Scientist: The target is the putative bacterial HTH-type transcriptional regulator YwnA: MKTNSRFAFAVHILTMLAISDSKRMPSDFIAESAKTNPVIIRRVMLLLEKAGLITSQTGARGGAMLICKPKDITLLDVYNAVENVSIFSLHPNMPNPKCPVGKNIQNLLSDVFIKAELAMKEVLEAATIEQIKLAITKKT

The starting binder is a nanobody, numbered sequentially along its chain: QVQLVESGGGLVRTGGSLRLSCAASGSISSIAIAKWYRQAPGLQREWIATIFRDNSQYYASSVEGRFTGSRENEETVYLYLNNLEPEDTAVYYCEVRLRGSLESYWGQGTQVTVSS

Where do they meet?

Colleague: On a mostly helical target surface, where L76, I114 and L118 lie alongside K121 and the acidic D72, D77, E122 and E125. The complexes are models, and every binding outcome is a prediction drawn from them rather than a measurement.

Scientist: In the binder's CDR2, R53 forms salt bridges with target D77 and E125. What does R53I do?

Colleague: It is predicted to weaken binding, and the mutant has no reliable placement on the target. Isoleucine cannot pair with acids, so the lost charge is the likely cause.

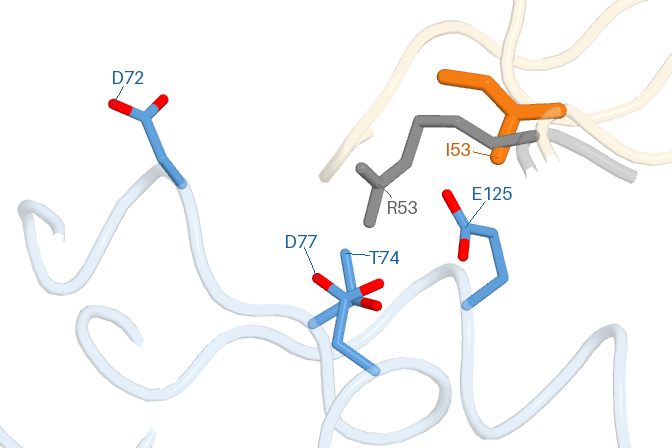
R53I near target D72, T74, D77 and E125, with the old side chain gray, the new one orange and target residues blue. Here and below, any dashes link polar atoms that lie close in one sampled model; the text goes by what most predictions agree on, which may be fewer bonds.

Scientist: Binder F52 rests against target L76, L118, K121 and E122. What about F52Y?

Colleague: Predicted affinity decreases sharply, and the binding geometry becomes uncertain. The added hydroxyl may lack room or a hydrogen-bond partner among these side chains.

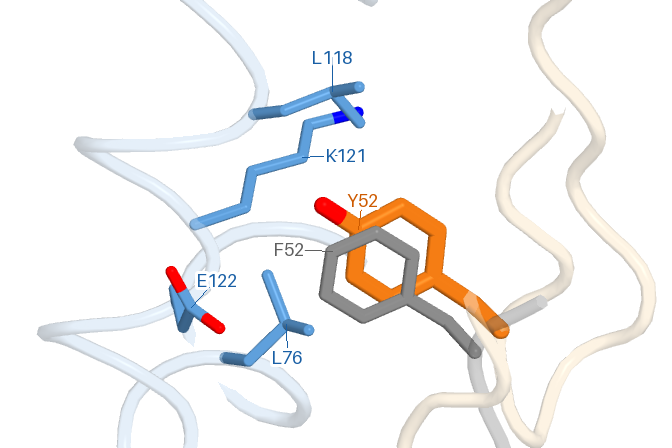
F52Y with target L76, L118, K121 and E122.

Scientist: In CDR3, L102 lies against target A126. How does L102A fare?

Colleague: That swap is computed to be favorable and enters the working design. Alanine only grazes A126, but binder G100 gains a backbone-to-backbone hydrogen bond with target E125. A smaller side chain probably lets the loop settle closer.

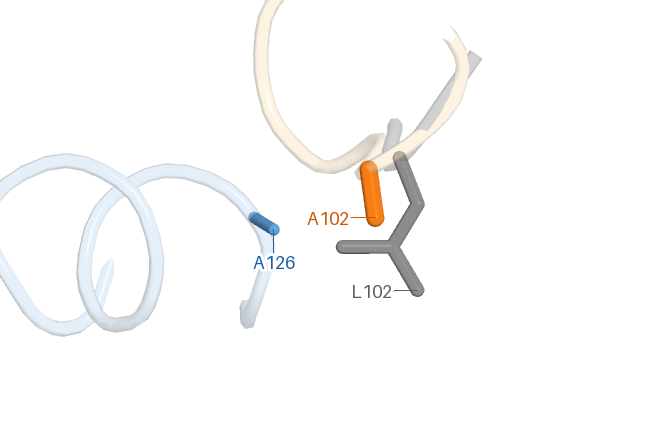
L102A beside target A126.

Scientist: N55, in CDR2, has no lasting contact with the target. And N55G?

Colleague: It is predicted to stabilize the complex, so it is carried forward with L102A. Glycine makes no consistent contact either, leaving the gain unexplained, though its backbone freedom might suit the loop's turn.

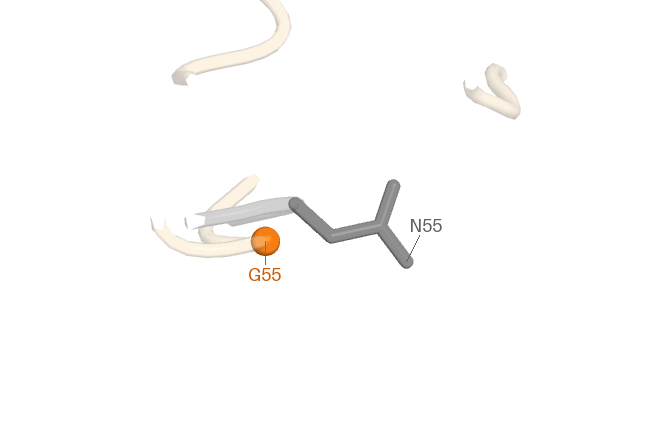
N55G, with no target residue near enough to draw.

Scientist: Back at binder F52, with its ring against target L76, L118, K121 and E122, what does F52H give?

Colleague: Predicted affinity decreases. Histidine keeps only the L76 contact, although target K121 gains a salt bridge from binder D54 and a hydrogen bond from S56. Together with the tyrosine result, this suggests the spot prefers a wholly nonpolar ring.

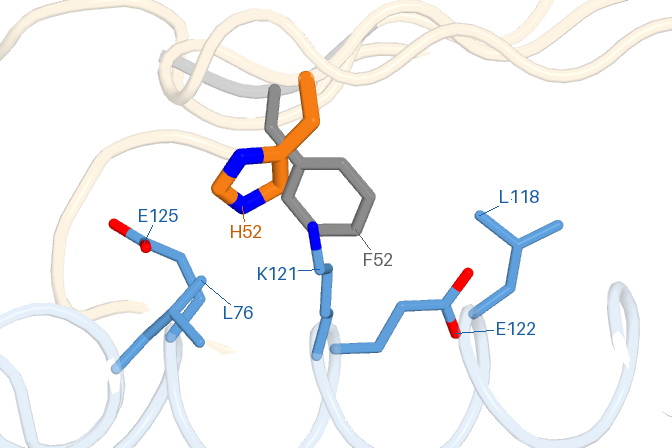
F52H with target L76, L118, K121, E122 and E125.

Scientist: In the working design, D54 hydrogen-bonds to target N80. What happens with D54T?

Colleague: Predicted binding is essentially unchanged, and aspartate stays. Threonine merely brushes target L76, D77 and N80, so the hydrogen bond seems dispensable.

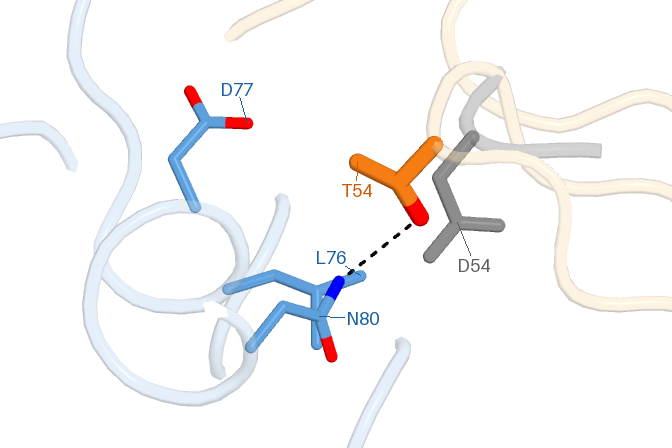
D54T near target L76, D77 and N80.

Scientist: Binder A102 just grazes target A126. What if A102L restores the leucine?

Colleague: The swap is computed to be strongly unfavorable. Leucine presses on A126 again, while hydrogen bonds disappear between binder R53 and target T74, and between the backbones of binder G100 and target E125. Its bulk apparently keeps other residues from seating.

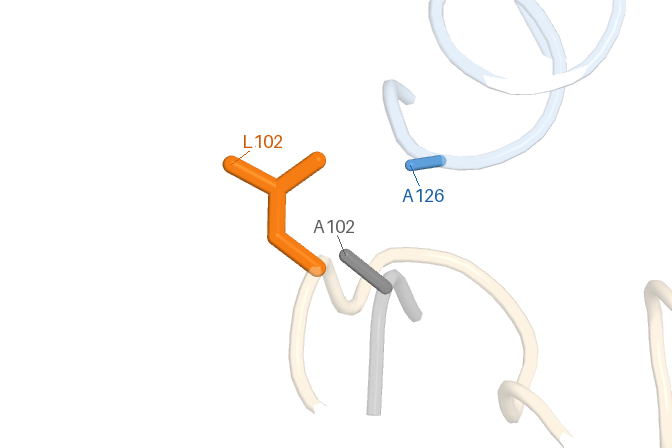
A102L beside target A126.

Scientist: In CDR1, A32 sits against target E125. How about A32G?

Colleague: Predicted affinity increases, and the swap joins L102A and N55G in the working design. Glycine hardly contacts E125. Removing the methyl may relieve crowding beside an acid that binder R53 and G100 also engage.

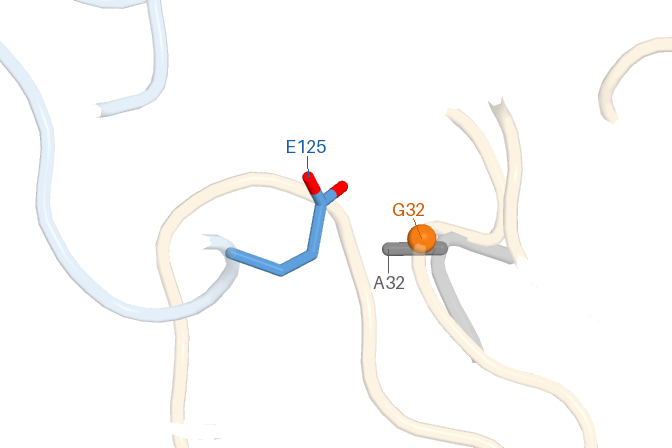
A32G beside target E125.

Scientist: From that light touch on target E125, what does G32I do?

Colleague: It is predicted to destabilize the complex severely, and no dependable arrangement emerges. A branched side chain probably cannot fit where even alanine seems crowded.

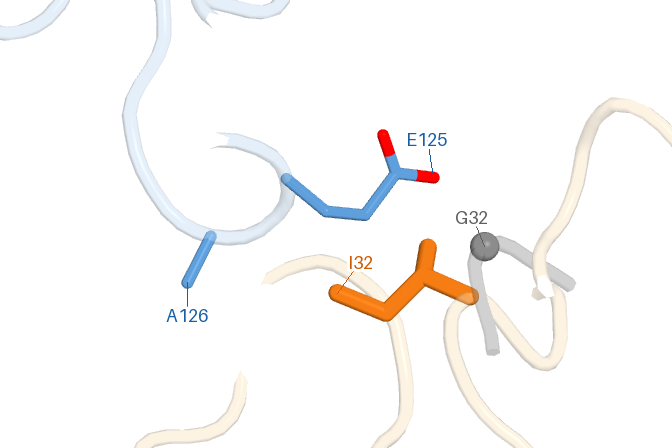
G32I near target E125 and A126.

Scientist: Binder A102 has only its faint contact with target A126. What about A102S?

Colleague: This is computed to be neutral, so alanine remains. Serine skims A126 in much the same way, suggesting that small size matters more here than polarity.

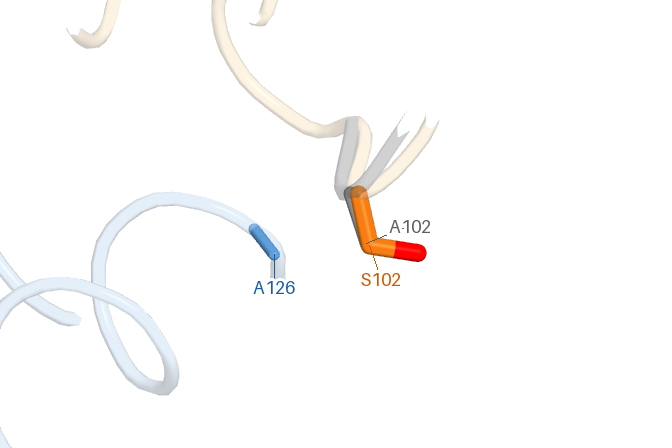
A102S beside target A126.

Scientist: Y59, in CDR2, makes no persistent target contact. How does Y59F compare?

Colleague: Predicted affinity holds level, and the swap is not adopted. Phenylalanine also stays clear of the target. Binder S56 gains a hydrogen bond to target K121, with no evident benefit.

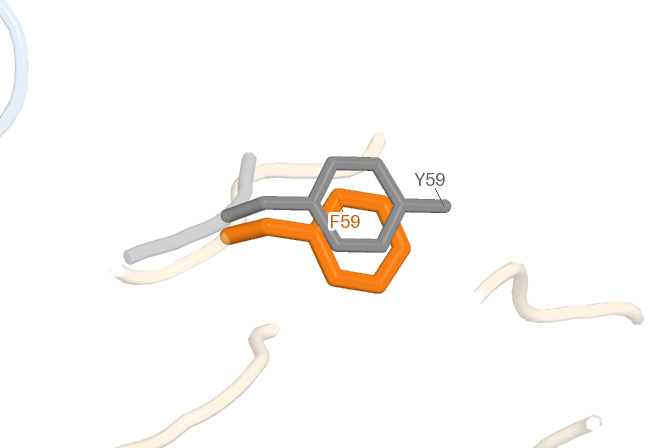
Y59F, with no target residue near enough to draw.

Scientist: In CDR3, G100 uses its backbone to hydrogen-bond with target Q131 and the backbone of E125. And G100D?

Colleague: It is predicted to weaken binding greatly, leaving the mutant's position on the target uncertain. Aspartate may crowd this close backbone approach, restrict the loop's shape or repel the nearby acids.

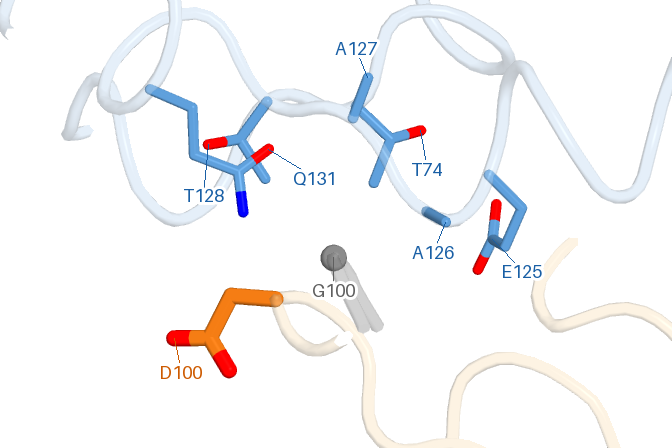
G100D with target T74, E125, A126, A127, T128 and Q131.

Scientist: Y58, in CDR2, lies across target I114, E117, L118 and K121, hydrogen-bonding to E117 and K121. What does Y58F change?

Colleague: Predicted affinity hardly moves, and tyrosine is retained. Phenylalanine covers the same residues without those hydrogen bonds, while binder S56 picks one up with K121. The hydroxyl appears optional, perhaps partly because S56 compensates.

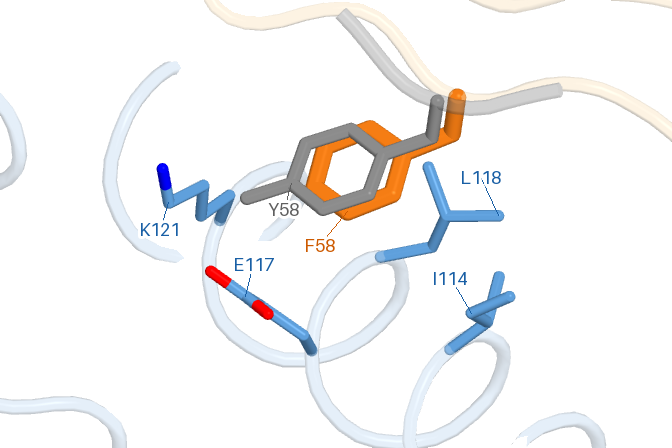
Y58F against target I114, E117, L118 and K121.

Scientist: Starting from that same tyrosine and its contacts, what about Y58N?

Colleague: Here predicted affinity decreases steeply. Asparagine reaches only target I114 and L118, and the binder's framework W47 loses its contact with L118. Since phenylalanine is tolerated, the broad ring is probably what counts, covering both the hydrophobic residues and the carbon stems of E117 and K121.

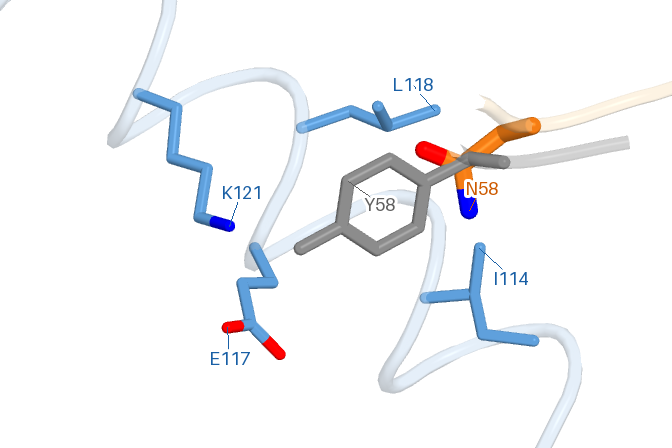
Y58N near target I114, E117, L118 and K121.

Scientist: In CDR1, I33 leans on target E122 and E125. How does I33V do?

Colleague: The complex is predicted to be about as stable as before, so isoleucine stays. Valine touches only E125, binder K35 now nestles against E122, and binder Y58 loses target I114. These shifts may roughly cancel.

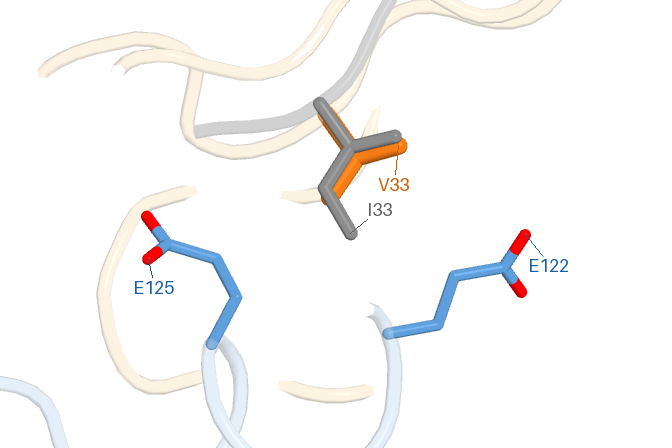
I33V beside target E122 and E125.

Scientist: S30, also in CDR1, has no regular contact with the target. What does S30N do?

Colleague: It is computed to be unfavorable, and serine is kept. Asparagine forms no stable contact either, so the contacts offer no explanation.

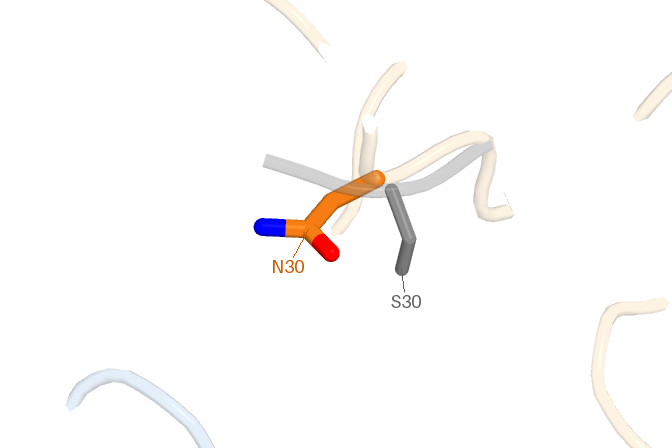
S30N, with no target residue near enough to draw.

Scientist: Which design comes out best overall?

Colleague: The A32G/N55G/L102A mutant, which has a confidently modeled interface and is predicted to bind far better than the start: QVQLVESGGGLVRTGGSLRLSCAASGSISSIGIAKWYRQAPGLQREWIATIFRDGSQYYASSVEGRFTGSRENEETVYLYLNNLEPEDTAVYYCEVRLRGSAESYWGQGTQVTVSS

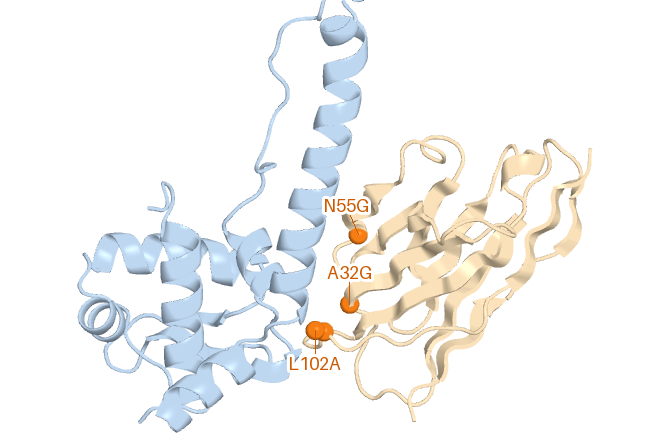
The final complex, with the target pale blue, the binder pale orange and side chains that differ from the start as orange spheres.

Scientist: So what does this target want from a binder?

Colleague: The predictions favor nonpolar cover around target L118, flanked by positive charges for the acids. The cover comes from binder F52 and an aromatic ring at 58, either tyrosine or phenylalanine, supported by W47 and T50. Binder R53 pairs with target D77 and E125, K35 and R97 with E122, and R99 with D72, though among these basic residues only R53 is tested by a swap.

Near target E125 and A126, the predictions favor little bulk on the binder: glycine at 32, alanine or serine at 102, and glycine at 100, whose backbone bonds to the target. Glycine is also preferred at 55, away from the contacts, while 33, 54 and 59 tolerate the modest swaps tried. The changes to avoid are large side chains at 32 or 102, aspartate at 100, a more polar ring at 52, asparagine at 30, and loss of the charge at 53 or the ring at 58.